Nanobody mutations against a Bathyarchaeota transcriptional regulator

The binder covers a patch of helices, strands and loops on a transcriptional regulator from Candidatus Bathyarchaeota archaeon. Every verdict on binding comes from evaluating a modelled interface, so structures and outcomes alike are computed, not measured.

Target: METGRRDFNVKLTVRRNGLEIVVEAPVEKLLSELDSLAELFSKAVEKFSVKAQTAAGMVEEAEYPSIKPSRSTTGNLQALFSTAWGQTPRSLSEVSKALEVNGVPDSPSNVTVYLKRLVAKGFLRRILKEGKYYYYRIPEESG

Starting nanobody: EVQLVESGGGVVQPGGSLRLSCVASRINFSLHDMAWYRQTPGNQRDWLATIESDGNTEYADSVKGRFTVSRDNAKNTVYLQMNSLRPEDTALYYCRDLNDDYWGQGTLVTVSS

Predicted structure:
């Protein structure tokens, strides 16, 4: 915030989830309208997020692939990542939830071990983003 | 039930060194991947380093060459050796269990002349 003469303006910047709102007004006006500004920002985040999701048309409905359950977590992971869902990089939490939705949950630590084994075998690839690993399968043409 | 307790933070002059520790309890630590992050007021937590259960390490460019992550599975402990500290390294430092997504409460590092 800047201060200056007795009739000063301040610039308020609020950032959340990649959205930014900037309001510049006299400090007394900002204080009196703070609740209204908070409401406006919340609505903008909701509307922008919904539009982006709808326009993207991606995993949108938060659905997970259906797989035929196997008695092994490794088999269930292979089935998950053989679907189109598995071509997008997936975090451990997404993978764990996908197993849970299919009725074959396992602990995150076990899932991590099996994911790493599948990477070592070349079935999966992984990338590191901001300290977290994401796993995916590249469709293969080879027989 | 999982607890991560960081320690070793303190006040140090620029160019100095500190070694942070993070002790994990109630997990099979040898199977877990661990990471260090830091946070300054008003900012998101920044990733610094990751050490996998097998000892493989990765570093953010901002700390590569100055910070070293290591682990001692017998003591359920992950370490962050911080060398050549700068005032911009002043932050609250956290360890994180990447398998179960737990965070410690943090240890404060202050680098000032």
């Amino acid at each position: 915030m800047e201060t200056g003469r007795r009739d000063f303006n301040v610039k308020l910047t609020v950032r959340r989830n990649g959205l930014e709102i900037v309001v510049e007004a006299p400090v007394e006006k900002l204080l009196s309208e703070l609740d209204s500004l908070a409401e406006l920002f919340s609505k903008a985040v909701e509307k922008f997020s919904v539009k982006a999701q709808t326009a993207a048309g991606m995993v949108e409905e938060a659905e997970y692939p259906s797989i035929k359950p196997s008695r092994s977590t490794t088999g269930n992971l292979q089935a998950l990542f053989s679907t189109a869902w598995g071509q997008t990089p997936r975090s451990l939490s997404e993978v764990s939830k996908a197993l849970e939705v299919n009725g074959v949950p396992d602990s995150p630590s076990n899932v991590t071990v099996y994911l790493k084994r599948l990477v070592a075998k070349g079935f999966l690839r992984r990338i590191l983003k901001e300290g977290k690993y994401y796993y995916y399968r590249i469709p293969e043409e080879s027989g | 039930e999982v607890q991560l307790v960081e320690s070793g933070g303190g006040v140090v002059q620029p160019g100095g060194s500190l070694r942070l520790s993070c002790v994990a309890s109630r997990i099979n630590f040898s199977l877990h991947d661990m990471a260090w992050y830091r946070q300054t007021p008003g900012n998101q937590r920044d990733w610094l380093a990751t050490i996998e259960s097998d000892g493989n390490t990765e570093y953010a460019d901002s700390v590569k060459g100055r910070f070293t992550v290591s682990r001692d599975n017998a003591k359920n402990t992950v370490y962050l050796q911080m060398n050549s500290l700068r005032p911009e390294d002043t932050a609250l430092y956290y360890c994180r269990d990447l398998n179960d997504d737990y965070w410690g409460q943090g240890t404060l590092v202050t680098v000032s002349s």

Numbering runs sequentially along each chain, without an antibody scheme. All mutations are in the binder, and each design is compared with the working design, the best so far.

Design 1. The binder's D33, in CDR1, forms a salt bridge with target K116, while L98, in CDR3, grazes target L92 and G131. What does D33Y/L98A do? Result: Predicted affinity decreases sharply, and both mutations are discarded. No reliable pose emerges, and this pair alone cannot show which change is responsible.

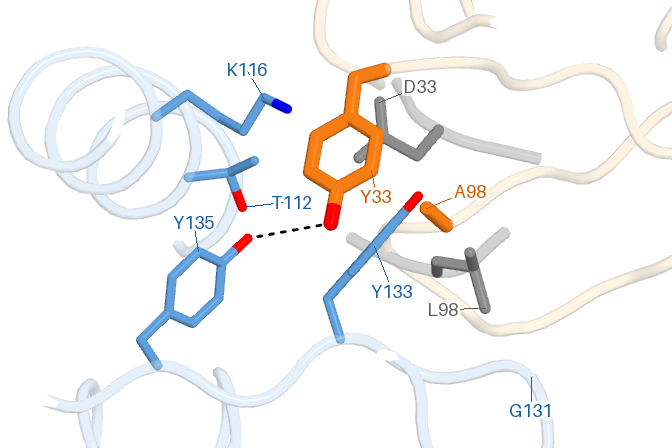
D33Y/L98A near target K116 and G131, with old side chains gray, new ones orange and target residues blue. Each close-up shows one of several predicted models, with close polar atoms joined by dashes; a bond that most other predictions lack is treated as absent in the text.

Design 2. What happens with D33Y alone, at the position that pairs with target K116? Result: Again predicted affinity decreases steeply, with no dependable pose, so the starting design stays. Tyrosine is bulky and neutral, and probably cannot replace a compact carboxylate beside the lysine.

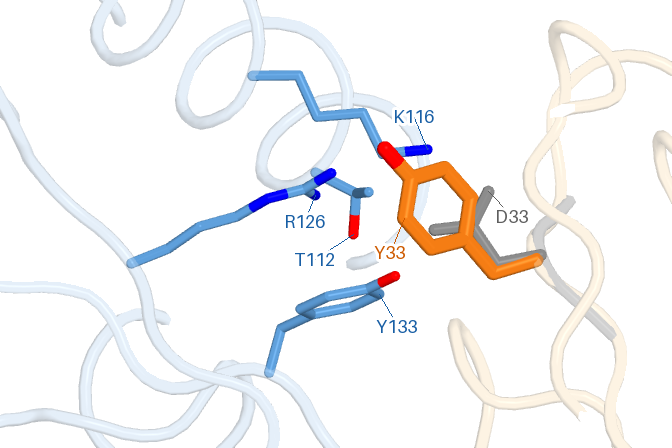
D33Y overlaid on the earlier pose, near target T112, K116, R126 and Y133.

Design 3. In CDR3, D100 only brushes target P108. How does D100Y fare? Result: Predicted affinity increases, making this the working design. Y100 packs against P108, and the binder's N99 shifts its hydrogen bond from target S109 to T112. An aromatic face likely suits the nonpolar proline ring better than a charged group does.

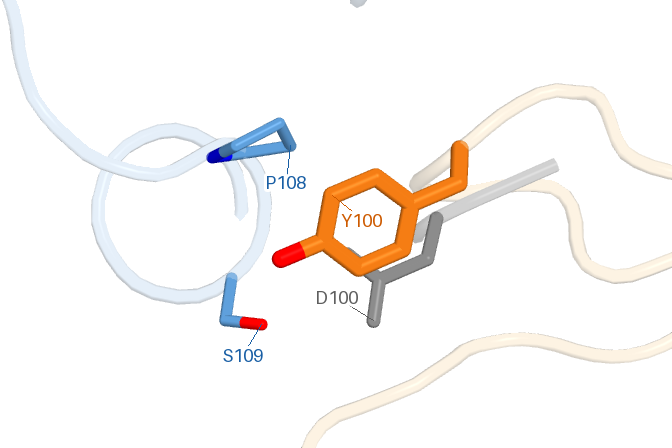
D100Y beside target P108 and S109.

Design 4. E58, in CDR2, rests against target L128, and D101, in CDR3, forms a salt bridge with target K132. What follows from E58A/D101E? Result: The pair increases predicted affinity and is carried forward. A58 hardly reaches L128, while E101 keeps the salt bridge and adds a hydrogen bond to target S93. The binder's N99 also gains packing on P108. Glutamate's longer reach may help, as may removing a charge beside a leucine, but neither mutation is tested alone.

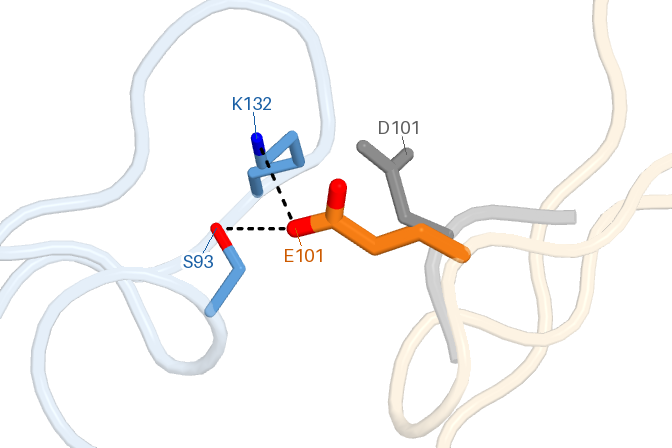
D101E with target S93 and K132.

Design 5. D33 still pairs with target K116. How does D33Y behave in this updated background? Result: There is a large decrease in predicted affinity and no trustworthy pose. D33 stays, since the gains elsewhere apparently cannot cover for its salt bridge.

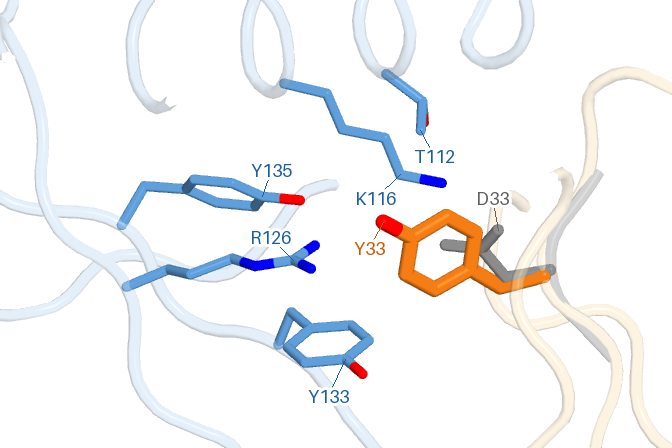
D33Y placed on the earlier pose, near target K116, R126 and Y133.

Design 6. H32, in CDR1, packs against target S109 and hydrogen-bonds to it, while Y100 lies against target P108. What is the effect of H32F/Y100R? Result: Predicted affinity decreases greatly, and neither mutation is kept. F32 and R100 scarcely touch those partners, and the binder's N99 loses its packing on target L92 and P108. Phenylalanine lacks histidine's hydrogen-bonding nitrogens and arginine lacks tyrosine's ring, so either could contribute.

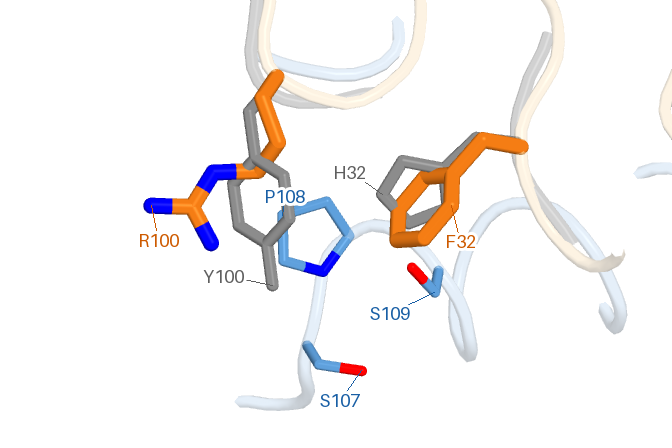
H32F/Y100R near target S107, P108 and S109.

Design 7. N56, in CDR2, has no consistent contact with the target. Does N56D matter? Result: Predicted affinity is essentially unchanged, so N56 remains. D56 finds no steady partner either, and its charge is probably too distant to count.

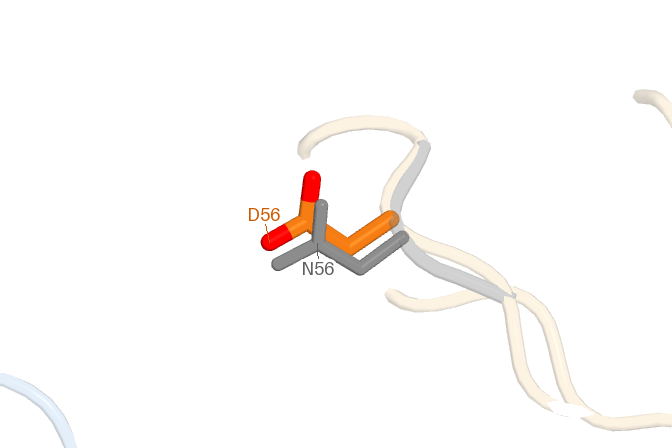
N56D, with no target residue close enough to draw.

Design 8. N99, in CDR3, packs against target L92 and P108 and hydrogen-bonds to T112 and the P108 backbone. What comes of N99I? Result: Predicted affinity holds about level, and N99 is retained. I99 packs against L92, P108 and T112, so nonpolar contact seems to offset the lost hydrogen bonds.

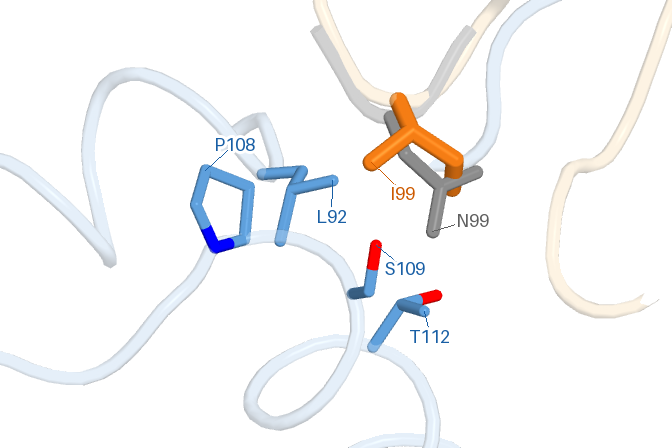
N99I among target L92, P108, S109 and T112.

Design 9. L98 lightly touches target L92, G131 and K132. How does L98N compare? Result: The mutation leaves predicted affinity about the same and is not adopted. N98 hydrogen-bonds to the G131 backbone, while neighbouring N99 loses its packing on target P108. These changes may cancel, or both may be minor.

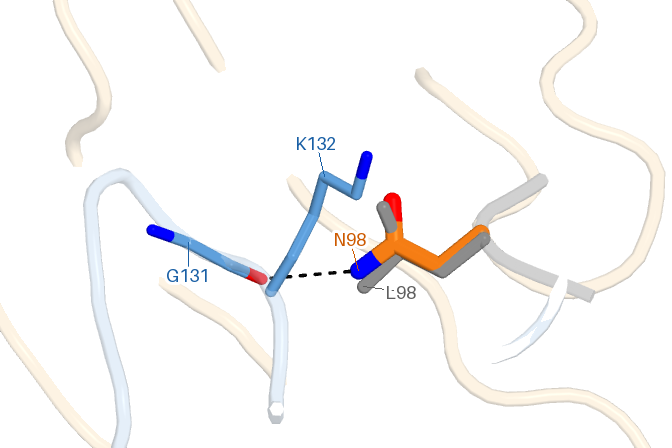
L98N beside target G131 and K132.

Design 10. S53, in CDR2, just reaches target K116, and Y100 packs against target P108. What does S53R/Y100S do? Result: Predicted affinity decreases markedly, no credible pose is found, and both are dropped. Arginine may be repelled by K116, and serine gives up the ring that meets P108, but their effects cannot be separated.

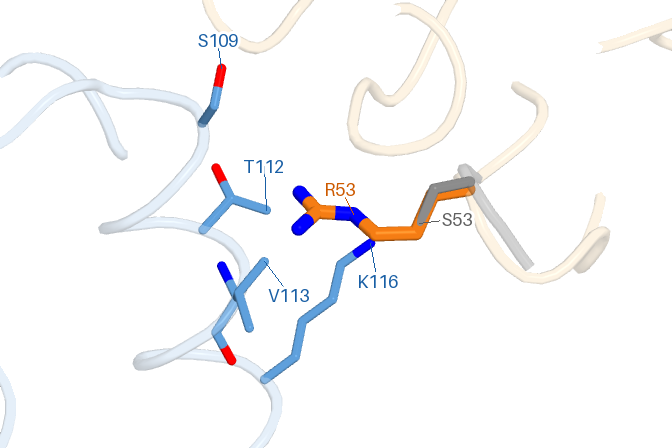
S53R overlaid on the earlier pose, near target S109, T112, V113 and K116.

Design 11. E52, in CDR2, forms salt bridges with target K116 and R126, and both packs against and hydrogen-bonds to target Y133. What happens with E52Y? Result: A steep decrease in predicted affinity leaves E52 in place. The variant has no reliable pose, plausibly because a large neutral ring cannot balance two positive charges.

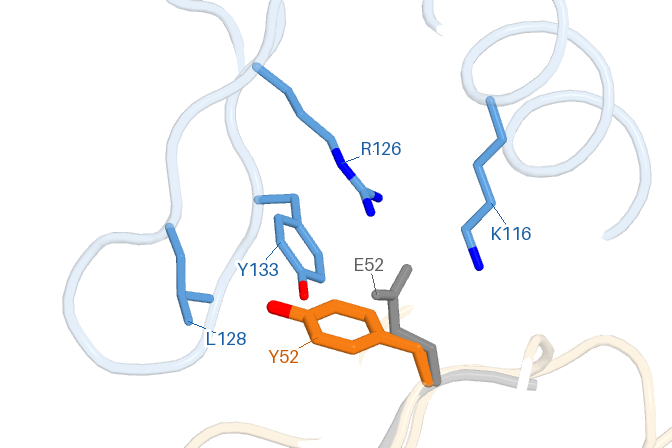
E52Y placed on the earlier pose, near target K116, R126, L128 and Y133.

Design 12. L31, in CDR1, packs against target S109. How does L31F fare? Result: Predicted affinity decreases, and L31 stays. F31 makes no steady target contact, and the binder's N99 loses its packing on P108. The rigid ring may fit this spot less well than leucine does.

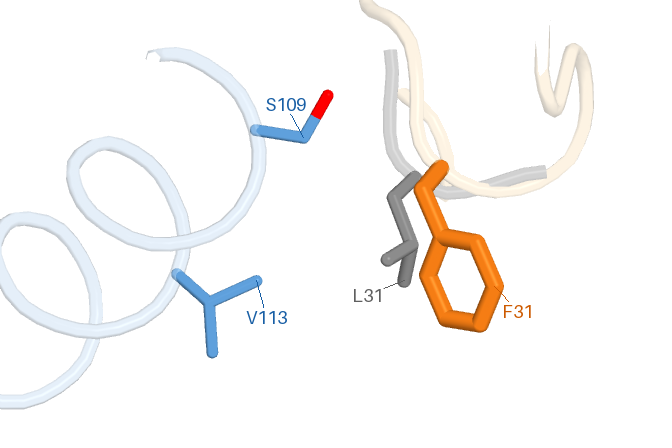
L31F near target S109 and V113.

Design 13. S53 makes only glancing contact with target K116. What is the effect of S53N? Result: Predicted affinity increases, and this becomes the working design. N53 hydrogen-bonds to K116. Its amide probably reaches the lysine more readily than serine can, without bringing a positive charge as arginine does.

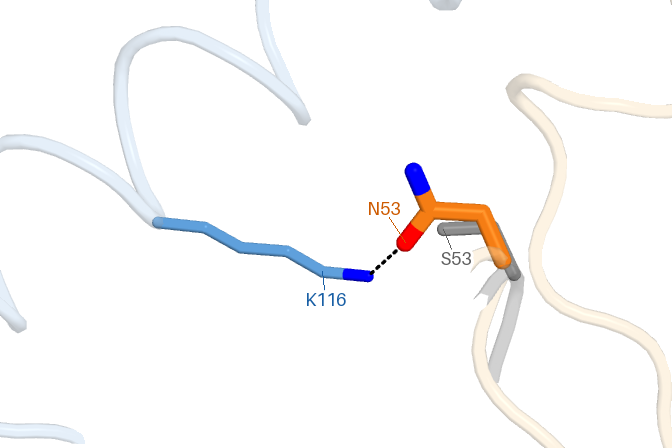
S53N beside target K116.

Design 14. Target K116 now has N53 as a partner alongside its salt bridge to D33. What does D33Y do here? Result: Predicted affinity decreases heavily, with no convincing pose, and the mutation is rejected. The added hydrogen bond appears to be no substitute for aspartate.

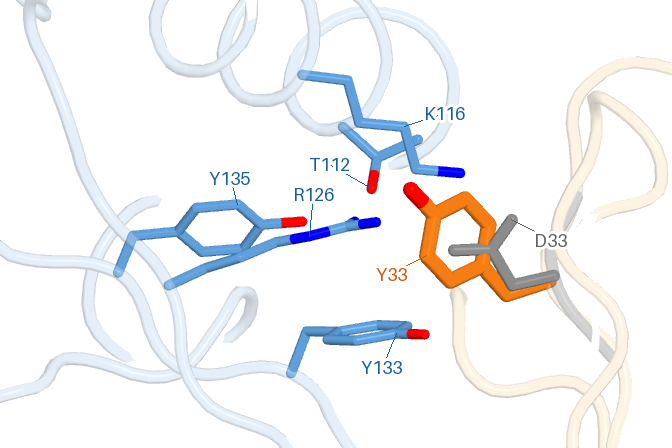
D33Y overlaid on the earlier pose, near target K116, R126 and Y133.

Design 15. E52 engages target K116, R126 and Y133, while Y100 rests on target P108. What follows from E52D/Y100D? Result: The decrease in predicted affinity is large, and neither is kept. D52 retains only the R126 salt bridge, and D100 hardly meets P108. The binder's H32 loses packing on S109, and N99 loses its bond to the P108 backbone. New contacts from binder T50 to Y133 and E101 to S93 do not compensate. Aspartate may be too short at 52, but this design also undoes the helpful D100Y, so the cause is uncertain.

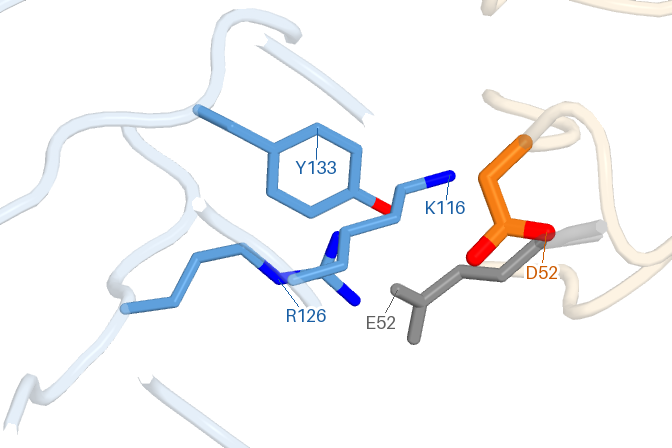
E52D with target K116, R126 and Y133.

The best overall is design 13, carrying S53N/E58A/D100Y/D101E. Its predicted affinity is far higher than the starting design's, and its modelled interface is moderately confident.

Final nanobody: EVQLVESGGGVVQPGGSLRLSCVASRINFSLHDMAWYRQTPGNQRDWLATIENDGNTAYADSVKGRFTVSRDNAKNTVYLQMNSLRPEDTALYYCRDLNYEYWGQGTLVTVSS

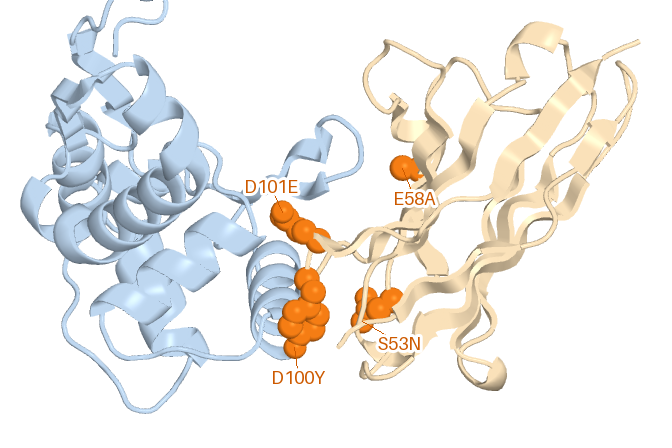
The final complex, with the target pale blue, the binder pale orange and side chains that differ from the start as orange spheres.

The predictions favor acidic and polar side chains around the target's K116 and R126: aspartate at binder position 33, glutamate at 52 and asparagine at 53. They also favor tyrosine at 100 against target P108, and leucine at 31 against S109, which H32 also contacts. Glutamate at 101, facing target K132, is supported only together with alanine at 58. The binder's framework residues Y37 and W47 meet the target's L128 to G131 stretch, but are untested. Positions 56, 98 and 99 tolerate the single mutations tried.

For predicted affinity, avoid tyrosine at 33 or 52 and phenylalanine at 31. F32, D52, R53, R100 and S100 are also suspect, though each appears only in a double mutant.